Biochemist: The target is FtsE, a cell division ATP-binding protein from Kingella: MIRFESVSKTYQGGFQALKNVSFAIAKGEMIFIAGHSGAGKSTVLKLISGITRPSGGRVLMNKQDIGRLSDNQLCYLRQHIGIVFQDHKILFDRNVLENVLLPLRIIGYDSKTADKRARIAIEKVGLGGRETADPRGLSGGEQQRLCIARAVVHQPSLLIADEPSANLDRAYALDIMELFKTFHEAGTTVIVSAHDETLMQDYGHRILRLQEGRFAS

The starting design is a 93-residue minibinder: MRKLFLELERIFEKVVKSSKEDVIKYALQLLTIFKEMVKLVKNDDVKREFIKIEEDLKKLLENNASAEDIKEVYKYQSNLLFLFYIYYFIHFQ

Here is the predicted structure of the unmutated complex.
């Protein structure tokens, strides 16, 4: 499904976030990207989703070089990708349902279909009954469940999450990891980055360890 | 559009630590982006969303709102632009 071929990424100012990185992710796989802050985890996820482009090498999605796609083609590609952001990007001017609806409104679903799908996604993440709640009144774990509902509402084939358990206590972090496992068991390709490798233990899934822009073994 | 988004992402992390004068500068840059988005968007429901956000931010700046109020609105509106950029398809032709 995903292949990095000798991928390097240097940001403006000369910071080299990735240094000749190669790996592949199979369709339906769940993998973890481990590393401390600044190791390049967010850059890998941004490259997969086409938010940024490689400085060298190429990133392939289903054998197509996504670095050569136009901005419109990338947006079409991202309709098949669910993204859970590290900083959440919750819109606090609206309730839970309106946050989860947003990707469907942007994509262009009709209002009845969007409402139905948003409510199903909210139920799937364990927020049933909280549809009209103000997100400020949610716990950190409930806010993370909101972000996951929004990420899966359009039924993506690929779900990526950038440190989704950061700033959660361990019990909530484990609950969130189980939720991602549920989507993987349903056939979704799942990629989760985290710095705490103890959250990845006992899942039996591949761990890619990133250090200073390189994979380590 | 990608250029505008990259500029927004570049300054996004700086807003929390910024002085009121710097926050106002970033808010004015954001208004420029919304103004361009309103011109490009064909979907009336999405267009009304951008118009309202532009109006709300303009009101805060005209009313000499506190730096904290401007930071909060900037953060929410920047998040909307980011989410819109991620999922935008046919409405930016």
């Amino acid at each position: 499904m995903i292949r990095f071929e000798s991928v390097s990424k240097t940001y403006q100012g000369g910071f080299q976030a990735l240094k000749n990185v190669s790996f592949a992710i199979a369709k339906g796989e769940m993998i973890f990207i481990a590393g401390h802050s600044g190791a390049g985890k967010s850059t890998v996820l941004k490259l997969i989703s086409g938010i940024t482009r490689p400085s060298g090498g190429r990133v392939l999605m289903n054998k197509q070089d996504i670095g050569r796609l136009s901005d419109n083609q990338l947006c079409y590609l991202r309709q098949h990708i669910g993204i859970v952001f590290q900083d959440h990007k919750i819109l606090f001017d609206r309730n839970v349902l309106e946050n989860v609806l947003l990707p469907l409104r942007i994509i262009g679903y009709d209002s009845k279909t969007a409402d139905k799908r948003a409510r199903i996604a909210i139920e799937k993440v364990g927020l049933g009954g909280r549809e009209t709640a103000d997100p400020r009144g949610l716990s950190g774990g409930e806010q993370q469940r909101l972000c996951i509902a929004r990420a899966v509402v359009h039924q993506p084939s690929l779900l990526i999450a950038d440190e989704p358990s950061a700033n959660l206590d361990r019990a909530y972090a484990l609950d969130i990891m189980e939720l991602f496992k549920t989507f993987h068991e349903a056939g979704t390709t799942v990629i989760v980055s985290a710095h705490d490798e103890t959250l990845m233990q006992d899942y039996g899934h591949r761990i890619l360890r990133l250090q200073e822009g390189r994979f380590a073994s | 559009m990608r250029k505008l988004f990259l500029e927004l992402e570049r300054i996004f992390e700086k807003v929390v630590k910024s002085s009121k004068e710097d926050v106002i500068k970033y808010a004015l840059q954001l208004l420029t982006i919304f103004k361009e988005m309103v011109k490009l968007v064909k979907n009336d429901d999405v267009k009304r969303e951008f118009i309202k956000i532009e109006e709300d931010l303009k009101k805060l700046l005209e009313n000499n709102a506190s730096a904290e109020d401007i930071k909060e609105v900037y953060k929410y509106q920047s998040n909307l632009l980011f989410l819109f950029y991620i999922y935008y398809f046919i409405h930016f032709q």

Where do they meet?

Structural biologist: The binder's fourth helix lies across a hydrophobic surface that includes target Phe85, Leu91, Leu102 and Ile106, bordered by charged residues such as Lys89 and Arg94. Every structure and binding outcome here is a computed prediction, not a measurement. Each candidate is compared with the best design so far, the template.

Biochemist: What does L83F+Y87F do?

Structural biologist: It ranks better and becomes the template. Binder Phe83 keeps target Phe85, Leu102 and Arg150 as neighbors, trading Leu91 for Lys89. Binder Phe87 stays against target Pro103, Ile106, Ile107 and His154 and adds Gln79. Nonpolar rings plausibly suit both patches, though neither replacement can be credited alone.

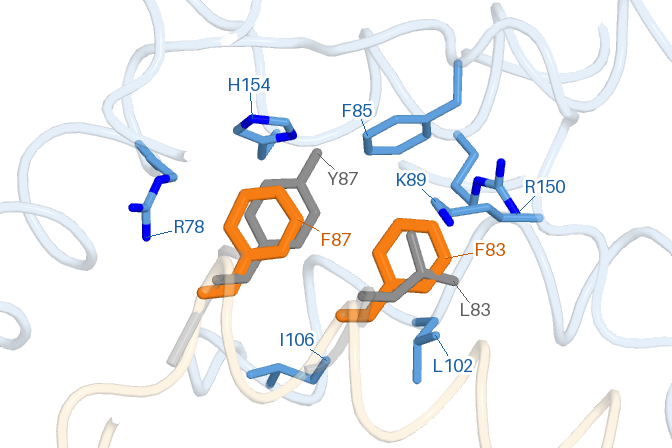
L83F and Y87F, with old side chains gray, new ones orange, and target residues, including Phe85, Leu102 and His154, blue. In every panel, a dashed line is a polar contact in that particular model; the text follows the consensus of the predictions, so the two can differ.

Biochemist: And L80I+F83L+I90L?

Structural biologist: This candidate scores below the template. Binder Ile80 loses target Leu102, Leu83 loses target Lys89, and Leu90 gives up a backbone hydrogen bond to target Asn72. All three remain hydrophobic, so shape seems to matter too.

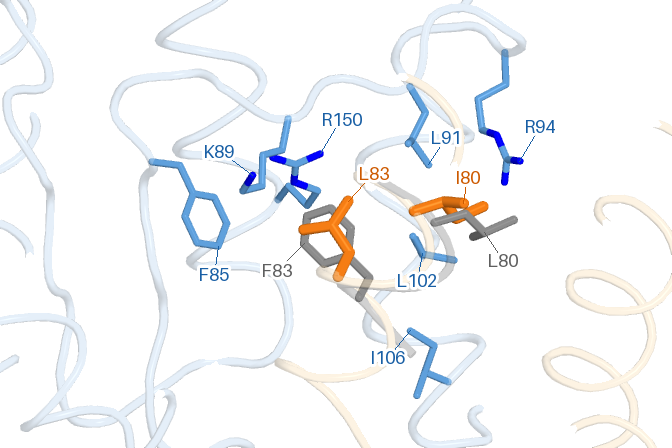
L80I and F83L near target Phe85, Lys89, Leu91 and Leu102.

Biochemist: How does R2V+E49Q+I90F fare?

Structural biologist: It ranks far worse. In the template, binder Arg2 touches target Asp71, Glu49 forms a salt bridge with target Arg94, and the Ile90 backbone bonds to target Asn72. The candidate cannot be placed reliably on the target, so its contacts offer no explanation.

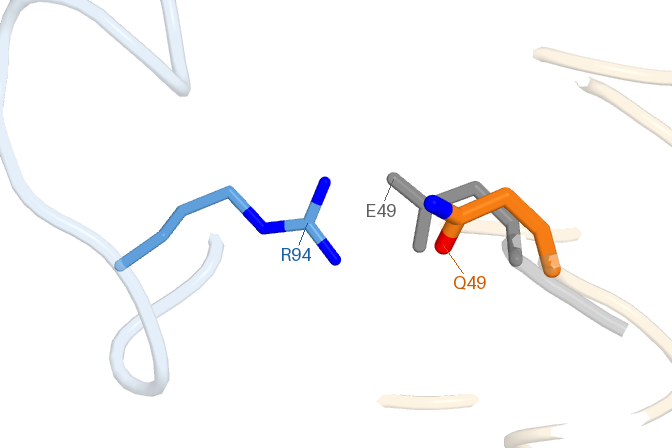
E49Q with target Arg94.

Biochemist: What about F34Y+F84I+F89I?

Structural biologist: It is predicted to bind much more tightly and is carried forward. Binder Ile89 reaches target Cys75 and Tyr76 as well as Asn72, which phenylalanine already touched. Binder Ile84 retains target Ile106, while position 34 makes no lasting contact either way. A snugger fit at 89 is plausible, but its effect is not isolated.

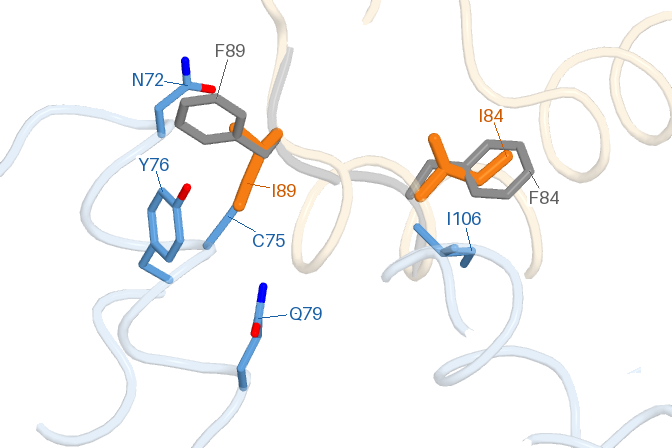
F84I and F89I beside target Asn72, Cys75, Tyr76 and Ile106.

Biochemist: What happens with L4Y+Y76Q+N79Y+I86L?

Structural biologist: It scores above the template and replaces it. Where binder Tyr76 touched target Asp93, Gln76 hydrogen-bonds to the backbone of target Ile90 and Phe92; its amide suits a loop with exposed peptide groups. Binder Leu86 adds target Ile51 while holding Arg78. Binder Tyr79 keeps the same partners, target Lys89 and Leu91, and binder Tyr4 has no stable contact. The new bonds and packing may both contribute.

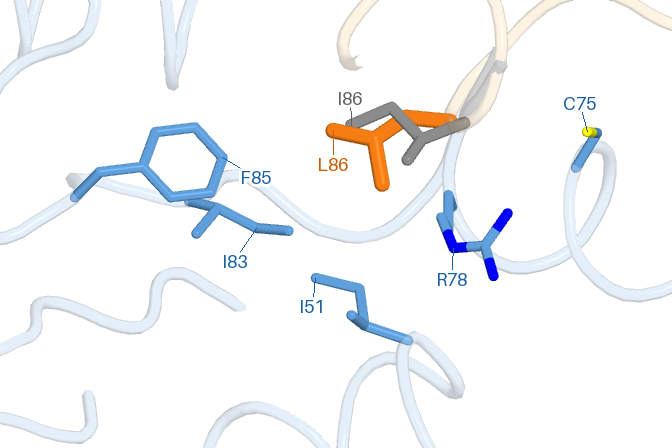
I86L among target Ile51, Arg78 and Ile83.

Biochemist: And N43R+F82T+Y85R?

Structural biologist: It ranks about level, so the template stays. Binder Arg43 adds a hydrogen bond to the target's Ile106 backbone, and binder Arg85 bonds to target Ile51 and Arg78, which tyrosine only grazed. However, binder Thr82 loses target Ile51, and packing around target Ile106 thins. Gains and losses may cancel.

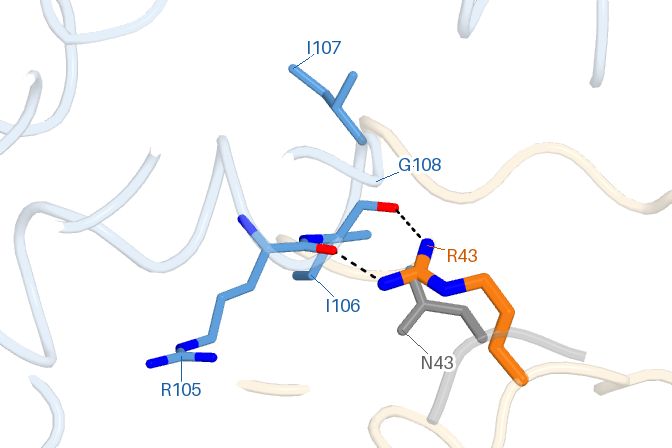
N43R beside target Arg105 and Ile106.

Biochemist: How about R2Y+D45A+F82L+F87Y?

Structural biologist: Predicted binding is essentially unchanged, and nothing is kept. Binder Tyr2 and Tyr87 gain hydrogen bonds to target Asn72 and the target's Ile81 backbone, respectively. Binder Ala45 still touches target Arg105, while binder Leu82 loses target Ile51. Tyrosine appears acceptable at 87, where it preserves the ring's contacts.

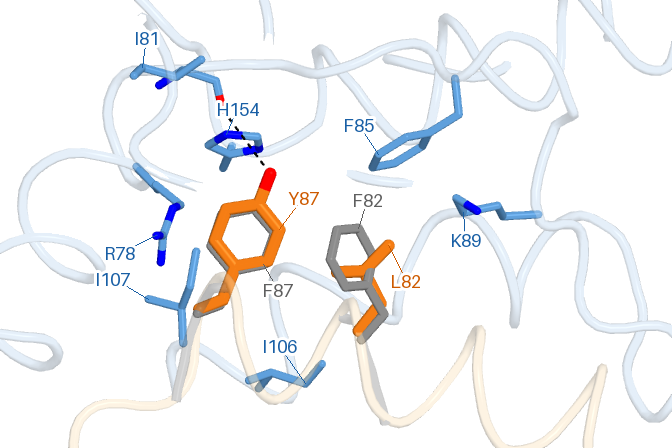
F82L and F87Y with target Ile81, Phe85, Lys89 and His154.

Biochemist: What does R2Q+N43F+E49D+Y79D do?

Structural biologist: It is computed to be strongly unfavorable. Binder Asp79 pairs with target Lys89 but also approaches target Asp87, which probably repels it. The shorter binder Asp49 switches from target Arg94 to Arg105. Binder Phe43 loses asparagine's hydrogen bond to the target's Arg105 backbone, and Gln2 only skims the target. New salt bridges apparently do not compensate.

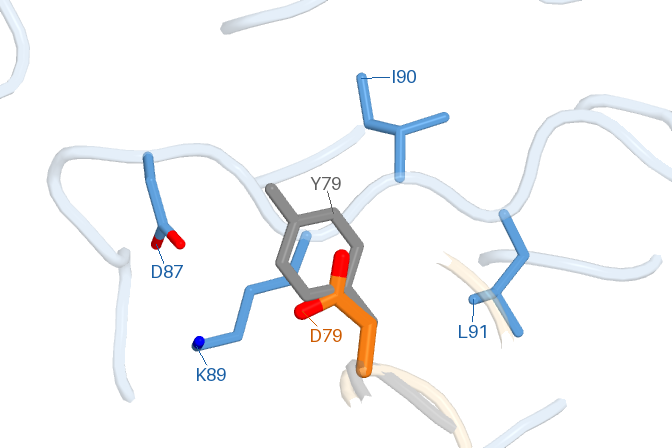
Y79D near target Asp87 and Lys89.

Biochemist: And E49Q+L86Y+F87L?

Structural biologist: This one is predicted to bind more weakly. Binder Gln49 reduces the salt bridge with target Arg94 to a hydrogen bond, and the smaller binder Leu87 no longer reaches target Ile107 or His154. Those losses may outweigh binder Tyr86's new contacts with target Ser49 and Ile83.

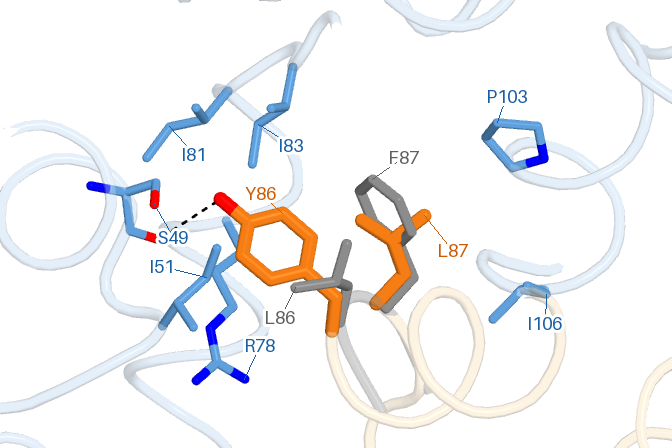
L86Y and F87L amid target Ser49, Ile83, Pro103 and Ile106.

Biochemist: Where does Y79R+L80E+F87L+Y88F land?

Structural biologist: It scores far below the template. Binder Glu80 gains a salt bridge to target Arg94 but abandons Leu102, and a charge on this hydrophobic patch is probably costly. Binder Leu87 again misses target Ile107 and His154. Binder Arg79 and Phe88 retain their predecessors' partners, making them less likely culprits.

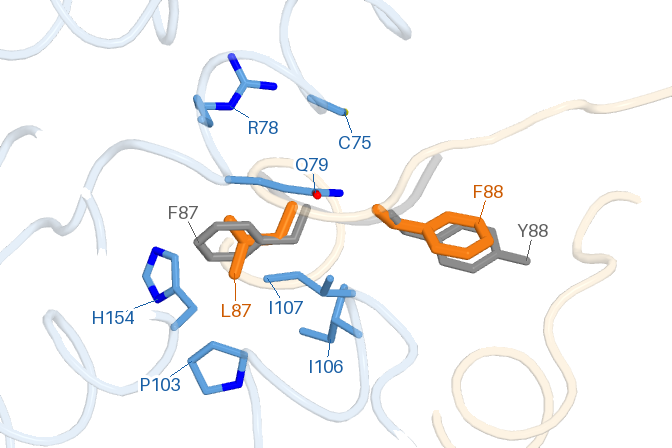
F87L and Y88F near target Pro103, Ile106, Ile107 and His154.

Biochemist: What about R2H+Y79R?

Structural biologist: It scores about the same, leaving the template in place. Binder His2 still meets target Asp71. Binder Arg79 lies along target Lys89 and Leu91, as tyrosine does, and gains a hydrogen bond to the target's Ile90 backbone while binder Gln76 loses one. This suggests arginine at 79 is not the previous candidate's main problem.

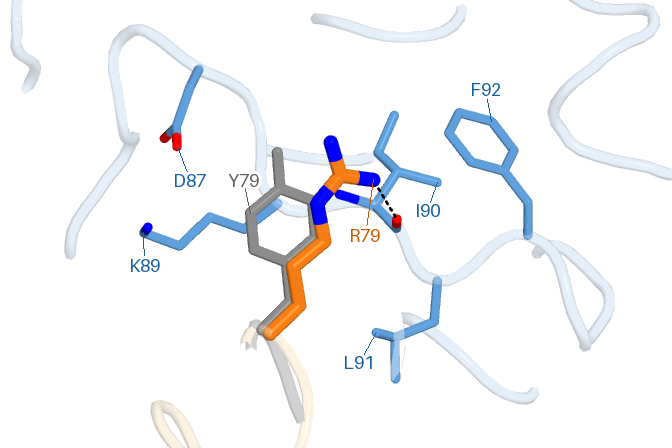
Y79R alongside target Lys89, Ile90 and Leu91.

Biochemist: And N43P+Q76M?

Structural biologist: The pair ranks much worse. Binder Pro43 loses the hydrogen bond to the target's Arg105 backbone. Binder Met76 still rests against target Leu91 and Phe92 but lacks glutamine's bonds to that loop. Both replacements remove an amide that grips target backbone, a likely cause, though proline could also reshape the binder's loop.

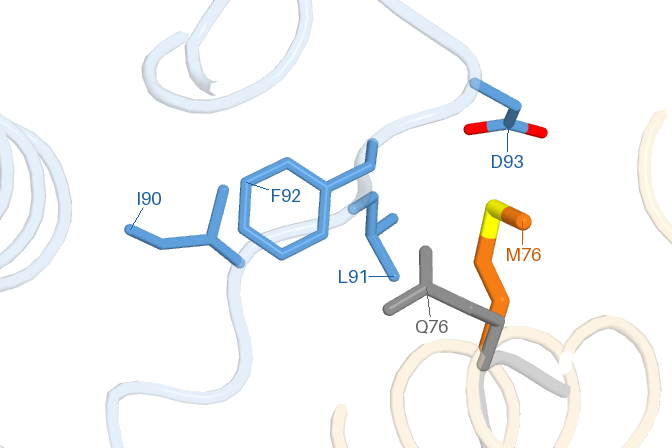
Q76M beside target Ile90, Leu91, Phe92 and Asp93.

Biochemist: How does E49D+F82E+F92V fare?

Structural biologist: The combination is computed to be unfavorable. Binder Glu82 forms a salt bridge with target Lys89 but surrenders the ring's contacts with target Ile51 and Phe85, possibly a poor exchange. Binder Asp49 again moves from target Arg94 to Arg105, and binder position 92 hardly engages the target before or after.

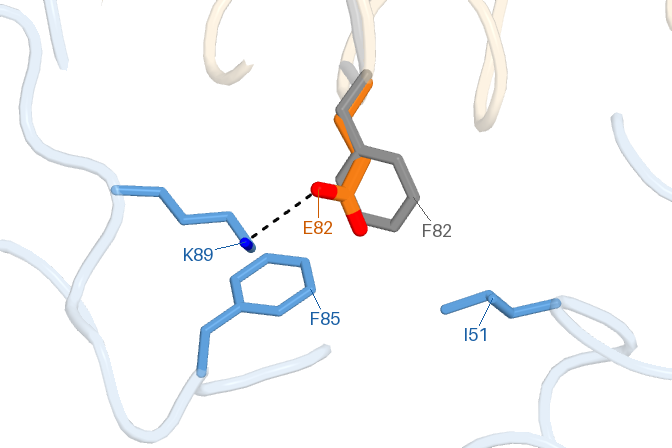
F82E with target Ile51, Phe85 and Lys89.

Biochemist: What happens with L86D+F87S?

Structural biologist: It is predicted to bind far more weakly. Binder Asp86 keeps its backbone hydrogen bond to target Arg78 but stops packing against that residue and target Ile51. Binder Ser87 vacates the patch formed by target Pro103, Ile106, Ile107 and His154. Short polar side chains presumably leave this hydrophobic surface poorly covered.

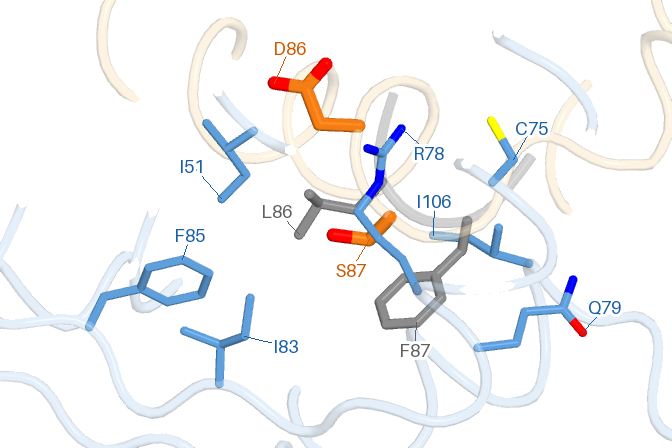
L86D and F87S near target Ile51, Arg78 and Ile106.

Biochemist: And D45Q+F83N+I84T+F87W?

Structural biologist: That candidate ranks far worse. Binder Asn83 swaps the ring's packing for a hydrogen bond to the target's Lys89 backbone, and binder Thr84 only brushes target Ile106. Binder Trp87 keeps most of phenylalanine's partners, while binder Gln45 adds target Leu102 and Ile106. Lost hydrophobic burial at 83 and 84 seems likeliest, but tryptophan cannot be judged separately.

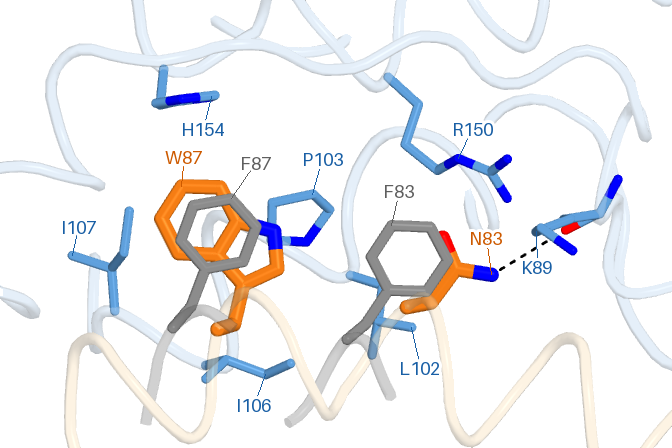
F83N and F87W among target Lys89, Leu102, Ile106 and His154.

Biochemist: Which design comes out best overall?

Structural biologist: The one carrying L4Y+F34Y+Y76Q+N79Y+L83F+F84I+I86L+Y87F+F89I. It ranks far better than the start, with a confidently modeled interface: MRKYFLELERIFEKVVKSSKEDVIKYALQLLTIYKEMVKLVKNDDVKREFIKIEEDLKKLLENNASAEDIKEVYKQQSYLLFFIYLFYIIHFQ

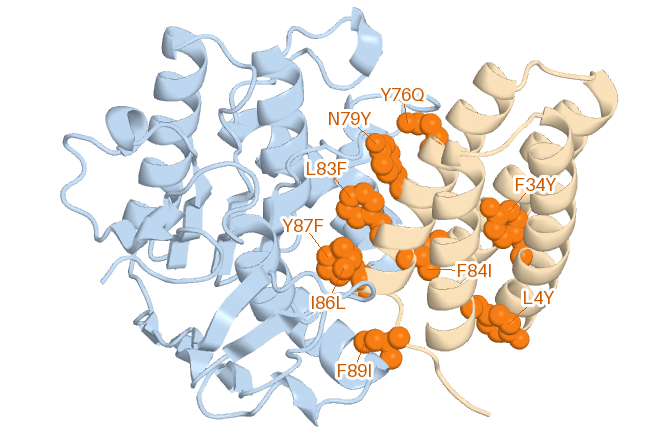
The final complex, with the target pale blue, the binder pale orange and side chains differing from the start as orange spheres.

Biochemist: So what does this target want from a binder?

Structural biologist: Because replacements come in groups, individual preferences are inferences. The predictions favor a hydrophobic face on the binder's fourth helix: Leu80 against target Leu91 and Leu102, Phe83 against target Phe85 and Arg150, Leu86 by target Ile51, and phenylalanine or tyrosine at 87 reaching target Ile107 and His154. Binder Phe82, Ile84 and the loop's Ile89 extend that face.

Around it, they favor hydrogen bonds to target backbone from binder Gln76 and from asparagine or arginine at 43, plus binder Glu49, long enough to reach target Arg94. Binder positions 2, 79 and 82 accept some variety. The predictions argue against acids at 79, 80, 82 or 86, smaller side chains at 83 or 87, and nonpolar ones at 43 or 76.